Researcher: Which surface of the target, the PadR N-terminal domain of an actinomycete transcription regulator, does this 69-residue minibinder cover?

The target sequence is MENLGRITPATAMVLEVLLSVDSVWGLQVVKDVGKKPGTVYPILDRLEAAGWVQGEWDSTEERKGPRRRYYRLVAEARPLASEYVKVQQAKAPSPASRPSPVMSEEQWCGA

The starting binder is DEEEEEEERTNEVFDAAEEEAKRARSDRSFRRIMRRFLRNYRRRFGSPASERAFAIFMMDFWAEFRARQ

Folding the sequences together gives this model.
């Protein structure tokens, strides 16, 4: 398992989602994070390459058709990921009290 | 910085591929579209890791899109 070093806010958001579940489909991560797939999927792939995340293809007989790829944090990585998220939340871009949950609605009305 | 620019370029390709894949009428047609975009992706970005992420997204997208049909 490789050291992630400095991570971006988007990466911290992905880690936070992964911490909240046992495993999760990549498109669900996209929905939960509120970023585009082109932002989220490379993060998931980098986390997997670094050994923090394990991805597995699943085959659902109920759905027939292409498989979905599910991701989960490696057990060893969970406490470390929690630390990254806590540090990121303490540093959250809240310069002088700007609330910013997932996306600031005040900055992009209707977006 | 450079990651932000790469992110934006990556999102443009993901968006374009998604839009074209919505027009696929069969698994065979979808695979042809995906293969073409993967080739273009490799040429533009040159990273096997980025290519892998794109391929996974395309497969997930197709699974979700077909499930809603």
């Amino acid at each position: 398992m490789e050291n992630l070093g400095r991570i971006t806010p988007a990466t911290a958001m992905v880690l936070e989602v992964l911490l909240s579940v046992d495993s999760v489909w990549g498109l669900q991560v996209v929905k939960d994070v509120g970023k585009k797939p082109g932002t989220v999927y490379p993060i998931l792939d980098r986390l997997e390459a670094a050994g923090w995340v394990q991805g597995e293809w699943d085959s659902t007989e109920e759905r027939k058709g292409p498989r979905r790829r599910y991701y989960r944090l490696v057990a060893e990585a969970r406490p470390l990921a929690s630390e990254y998220v806590k540090v990121q939340q303490a540093k959250a871009p809240s310069p002088a009290s700007r609330p910013s949950p997932v996306m600031s609605e005040e900055q992009w009305c209707g977006a | 910085d450079e990651e932000e620019e790469e992110e934006e370029r990556t999102n443009e390709v993901f968006d374009a591929a998604e839009e074209e894949a919505k027009r696929a009428r069969s698994d065979r047609s979808f695979r042809r579209i995906m293969r073409r975009f993967l080739r273009n992706y490799r040429r533009r970005f040159g990273s096997p890791a980025s290519e892998r992420a794109f391929a996974i997204f395309m497969m997930d997208f197709w699974a979700e899109f077909r499930a809603r049909q």

Modeller: Its first and third helices cover the target's helix around Tyr41, a patch at Trp25 and Leu27, and the strands and loop from Trp57 to Arg69. All structures and binding effects here are computed, not measured.

Researcher: How does affinity change with F14L/E64Y?

Modeller: Predicted affinity falls. In helix 1, the binder's Phe14 rests on the target's Pro37, Gly38 and Tyr41, whereas the smaller leucine only grazes the first two. In helix 3, Tyr64 still lies against the target's Trp25 and Leu27 but lacks the glutamate's salt bridge to Arg68. Either loss could matter.

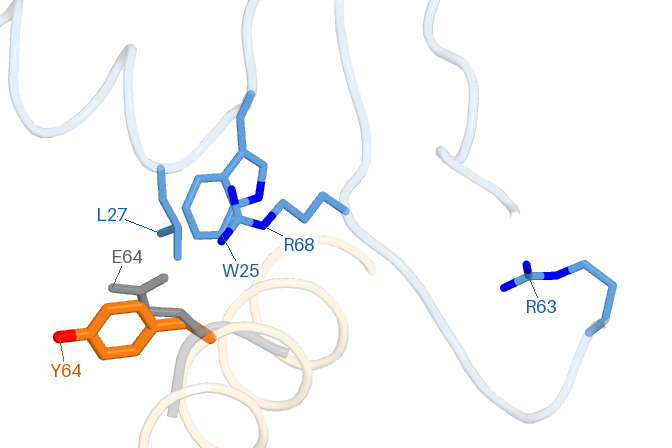
E64Y near the target's Trp25, Leu27 and Arg68, with the old side chain gray, the new one orange and target residues blue. Throughout, dashed lines are the polar contacts of just the one model drawn; the text counts only contacts that most of the models share.

Researcher: Is E64R likely to hurt the interaction?

Modeller: No, it probably stays the same. Arginine also gives up the salt bridge while covering the target's Trp25 and Leu27. The bridge seems dispensable, which casts suspicion on F14L in the previous mutant.

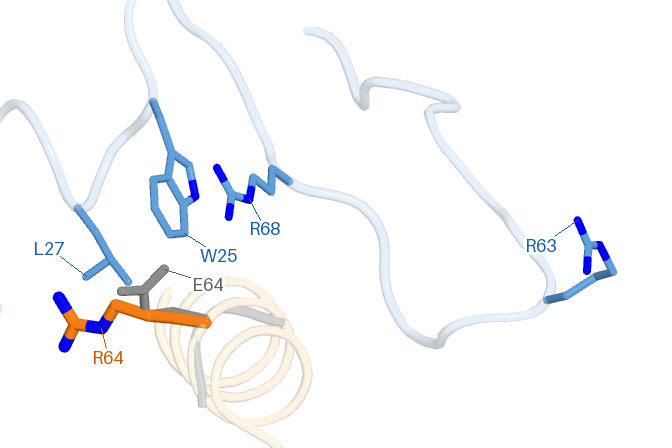
E64R beside the target's Trp25, Leu27 and Arg68.

Researcher: Could E7F/D15S boost binding?

Modeller: No, binding likely stays level. In helix 1, Phe7 trades a hydrogen bond to the target's Thr39 for packing against Thr39 and Ile43, and Ser15 loses the salt bridge to Lys36. The binder's Glu3 now pairs with the target's Arg46, so gains may offset losses.

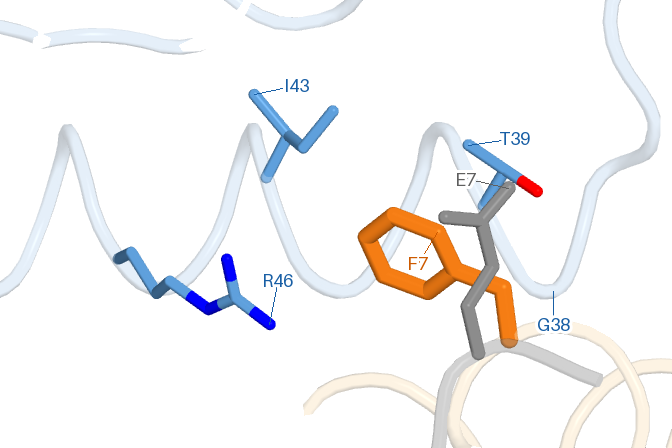
E7F with the target's Thr39, Ile43 and Arg46.

Researcher: Does I56E/W62Q bind more or less tightly than the parent sequence?

Modeller: Far less tightly, by prediction. The binder's Ile56, in helix 3, nestles against the target's Tyr41, Trp57 and Arg69. Glutamate adds a salt bridge to Arg69 and a hydrogen bond to Tyr71, but puts a charge among aromatic rings, near the acidic Asp45 and Glu48. That may be costly, though Gln62 also offers the target's Pro66 less surface than tryptophan does.

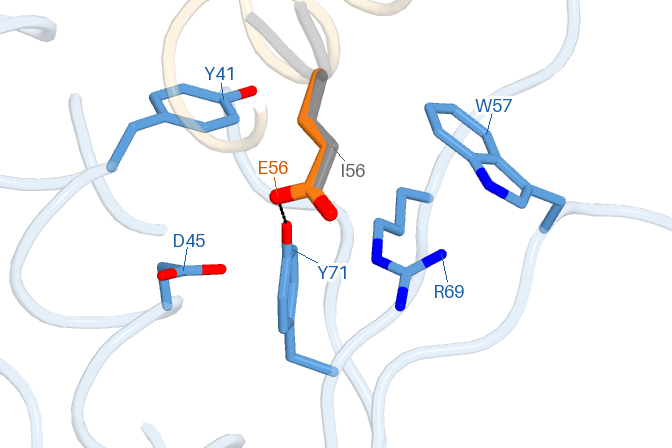
I56E among the target's Tyr41, Asp45, Trp57, Arg69 and Tyr71.

Researcher: What does F14Y do to affinity?

Modeller: Predicted affinity rises, and this mutant becomes the parent sequence. Tyrosine keeps the ring against the target's Pro37, Gly38 and Tyr41. Its hydroxyl finds no new partner, so the contacts leave the gain unexplained.

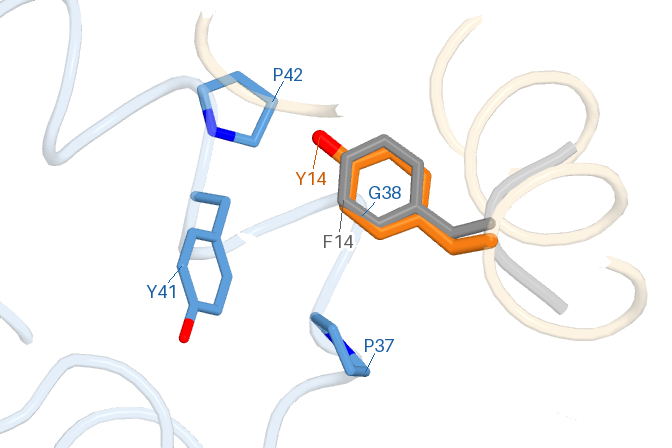
F14Y beside the target's Pro37, Gly38 and Tyr41.

Researcher: Would F61Y/R68Q harm the interaction?

Modeller: Yes, it likely does. Both positions are in helix 3. Either ring at 61 only brushes the target's Leu27, and the binder's residue 68 has no lasting contact before or after, so no cause is evident.

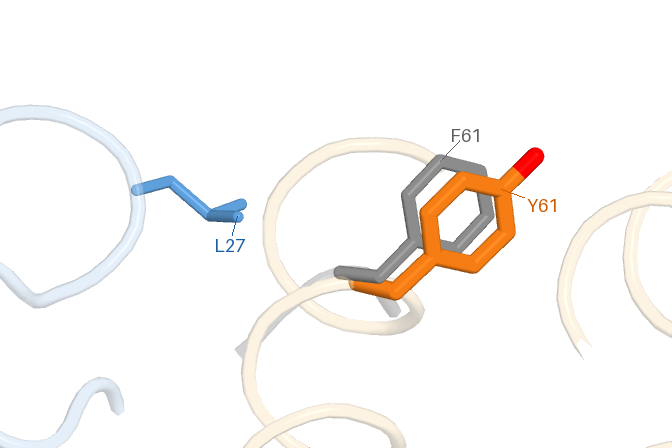
F61Y near the target's Leu27.

Researcher: Could D60N/E64L strengthen binding?

Modeller: No, it likely weakens it. The binder's Asp60, in helix 3, hydrogen-bonds to the target's Trp25, Tyr41 and Arg69 backbone. Asparagine loses the Tyr41 bond, and Leu64 loses the bridge to the target's Arg68. Since E64R tolerates losing that bridge, D60N is the likelier cause.

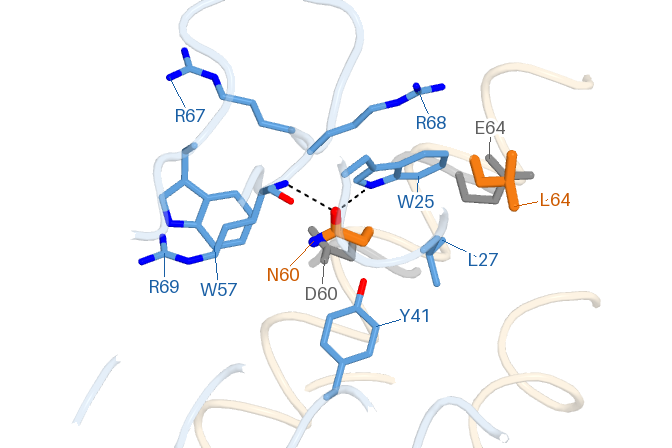
D60N/E64L with the target's Trp25, Leu27, Tyr41, Arg68 and Arg69.

Researcher: Is Y14F/I56L a tighter or looser binder than the parent sequence?

Modeller: Much looser, in the model. Both residues keep their target partners, though the binder's Trp62 leaves the target's Pro66. Undoing F14Y should cost something, and the size of the drop hints that leucine's branching also fits less well against the target's Tyr41 and Trp57.

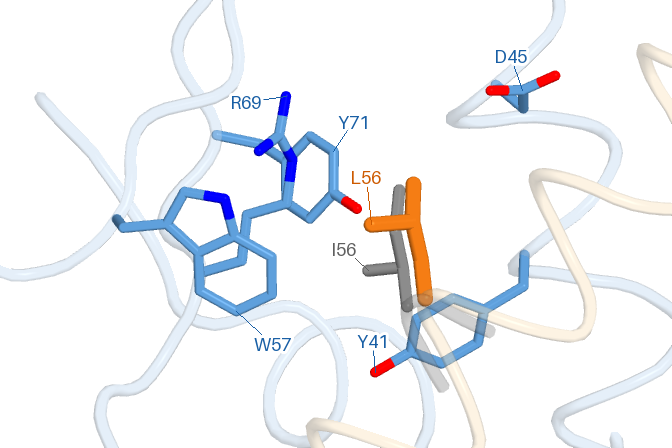
I56L among the target's Tyr41, Trp57 and Arg69.

Researcher: Describe the effect of F61Y alone.

Modeller: Predicted affinity falls, so the earlier loss doesn't require R68Q. The ring still only skims the target's Leu27. Perhaps the hydroxyl disturbs the binder's own packing, but the contacts don't show that.

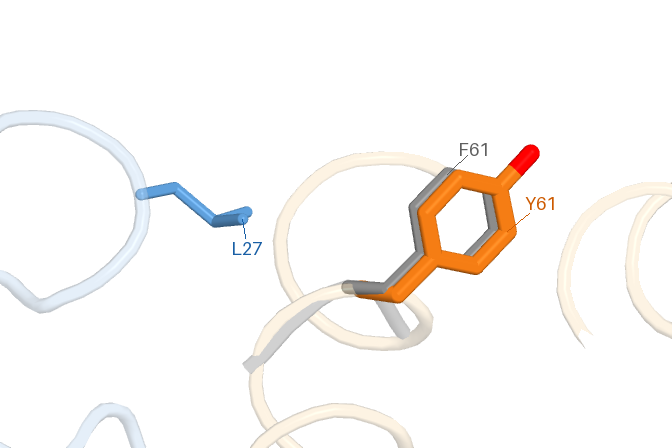
F61Y and the target's Leu27.

Researcher: Is N11S/D60E likely to hurt?

Modeller: Yes, a loss is predicted. In helix 1, the binder's Asn11 hydrogen-bonds to the target's Thr39 and Gly38 backbone, and the shorter serine makes neither bond. Glu60 keeps its bonds to the target's Tyr41 and Arg69 but loses the Trp25 bond and the Leu27 packing. Both positions may depend on side-chain length.

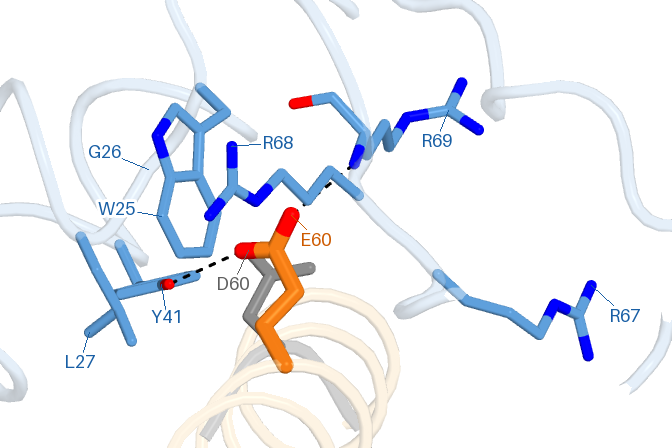
D60E with the target's Trp25, Leu27, Tyr41 and Arg69.

Researcher: Could Y14R improve binding?

Modeller: No, it likely reduces binding sharply. Arginine reaches the target's Pro37 but leaves Gly38 and Tyr41. A flexible, charged chain seems a poor substitute for a flat ring over the surface that glycine leaves open.

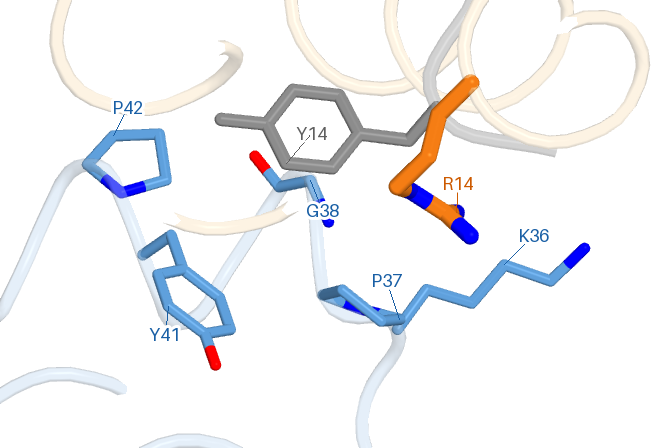
Y14R beside the target's Pro37, Gly38 and Tyr41.

Researcher: Does D1S/D27N bind more or less tightly than the parent sequence?

Modeller: More tightly, by prediction, and both mutations carry forward. The binder's first residue stays clear of the target, and its residue 27, in helix 2, only grazes the target's Pro66 either way. The binder's Glu64 even loses its salt bridge. Removing two negative charges may help, but no contact accounts for the gain.

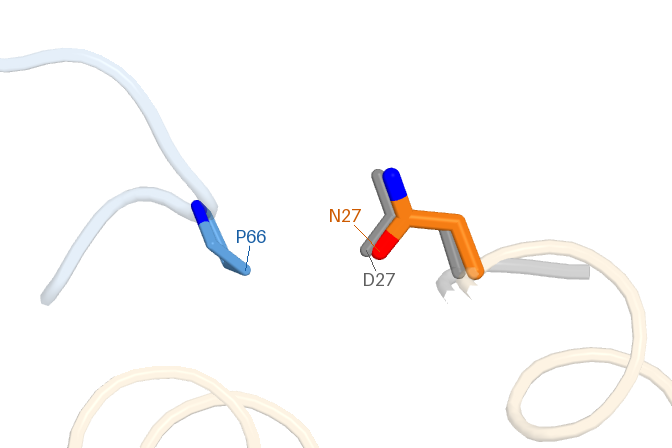
D27N near the target's Pro66.

Researcher: How does affinity respond to T10V?

Modeller: Predicted affinity holds steady. Valine has nearly threonine's shape and sits on the target's Gly38 from helix 1 just as before, so the hydroxyl appears unnecessary.

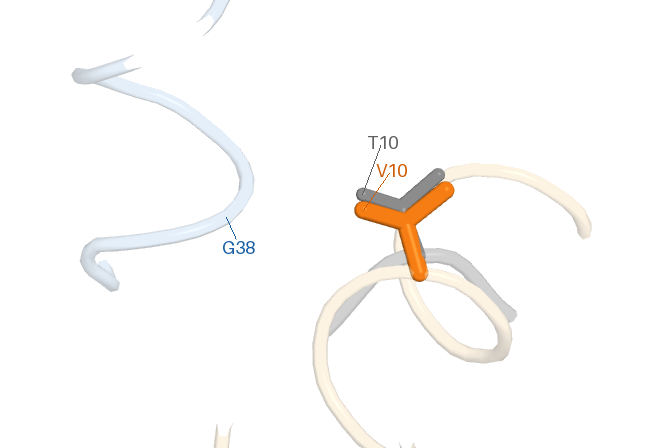
T10V beside the target's Gly38.

Researcher: Would R52M/D60I damage the interaction?

Modeller: Yes, probably severely. The model cannot place this mutant reliably, so its contacts are unknown. In the parent sequence, Arg52 of helix 3 forms salt bridges with the target's Asp45 and Glu48, and Asp60 supplies hydrogen bonds. Nonpolar side chains can replace neither, though the blame can't be divided.

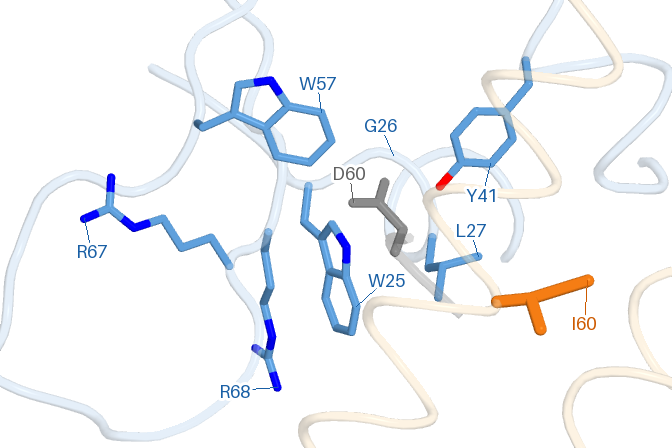
D60I, laid onto the parent sequence's pose, near the target's Trp25, Leu27 and Tyr41.

Researcher: Could Y14D boost binding?

Modeller: No, a steep drop is expected. Aspartate hardly reaches the target's Pro37 and Gly38 and misses Tyr41, while the binder's Thr10 and Asn11 lose contacts too. As with leucine and arginine, the missing ring is the probable reason.

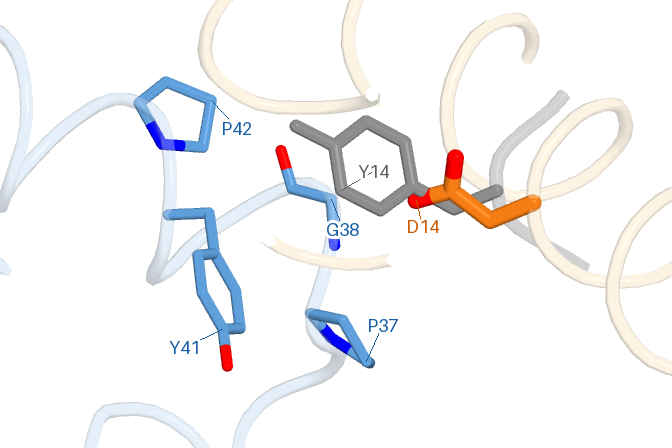
Y14D beside the target's Pro37, Gly38 and Tyr41.

Researcher: With D1S/D27N in place, does F61Y bind more or less tightly than the parent sequence?

Modeller: Far less tightly, the model predicts. Its faint contact with the target's Leu27 is unchanged, so the interface again offers no explanation.

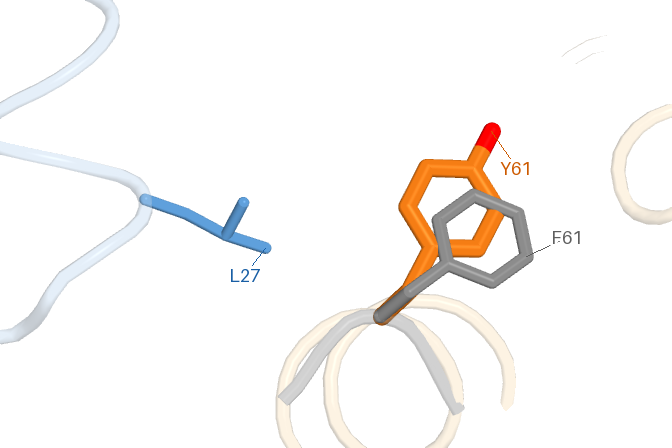
F61Y next to the target's Leu27.

Researcher: What happens to affinity with T10R/M59E?

Modeller: Predicted affinity rises, and both mutations are kept. Arg10 hydrogen-bonds to the backbone of the target's Gly38 and reaches Pro42. In helix 3, Glu59 keeps methionine's contact with the target's Trp57 and adds a salt bridge to Arg67, despite the like-charged Glu62 nearby. The binder's Asp60 loses its Trp25 bond. Either mutation could be responsible for the gain.

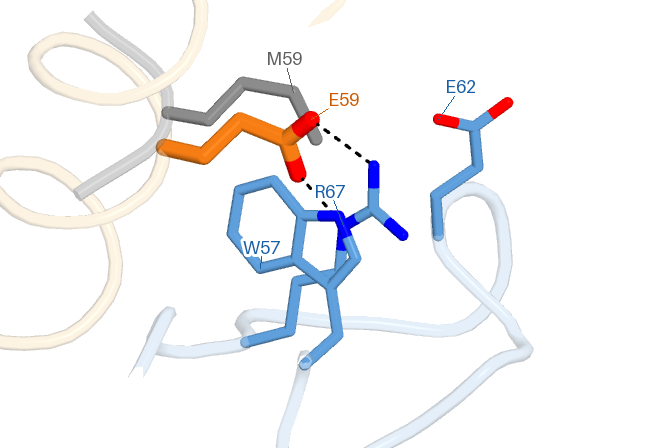
M59E with the target's Trp57, Glu62 and Arg67.

Researcher: Which design is best overall?

Modeller: The one carrying D1S/T10R/F14Y/D27N/M59E, which has a confidently modelled interface and is predicted to bind far better than the start.

Its sequence is SEEEEEEERRNEVYDAAEEEAKRARSNRSFRRIMRRFLRNYRRRFGSPASERAFAIFMEDFWAEFRARQ

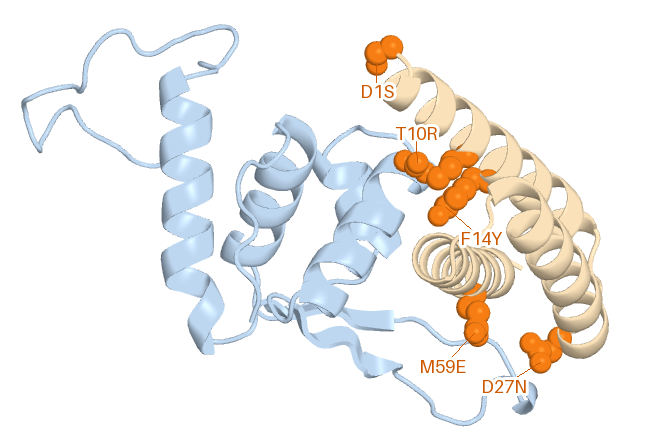
The final complex, with the target pale blue, the binder pale orange and side chains that differ from the start as orange spheres.

Researcher: What does this target want from a binder?

Modeller: The predictions favor an aromatic ring at binder position 14, preferably tyrosine, over the target's Pro37, Gly38 and Tyr41. The binder's Ile56 and Phe57 add nonpolar packing around that same Tyr41, although Phe57 is never varied. Polar anchors surround them: Asn11 for the target's Gly38 and Thr39, Asp60 for Tyr41 and the Arg69 backbone, and Arg52 for Asp45 and Glu48. The evidence for Ile56 and these anchors comes from double mutants.

Arg10 with Glu59, and Ser1 with Asn27, are favored as pairs, while binder positions 7, 15 and 64 look more tolerant. The predictions argue against losing the ring at 14, putting a charge at 56, making 52 and 60 nonpolar together, or placing tyrosine at 61.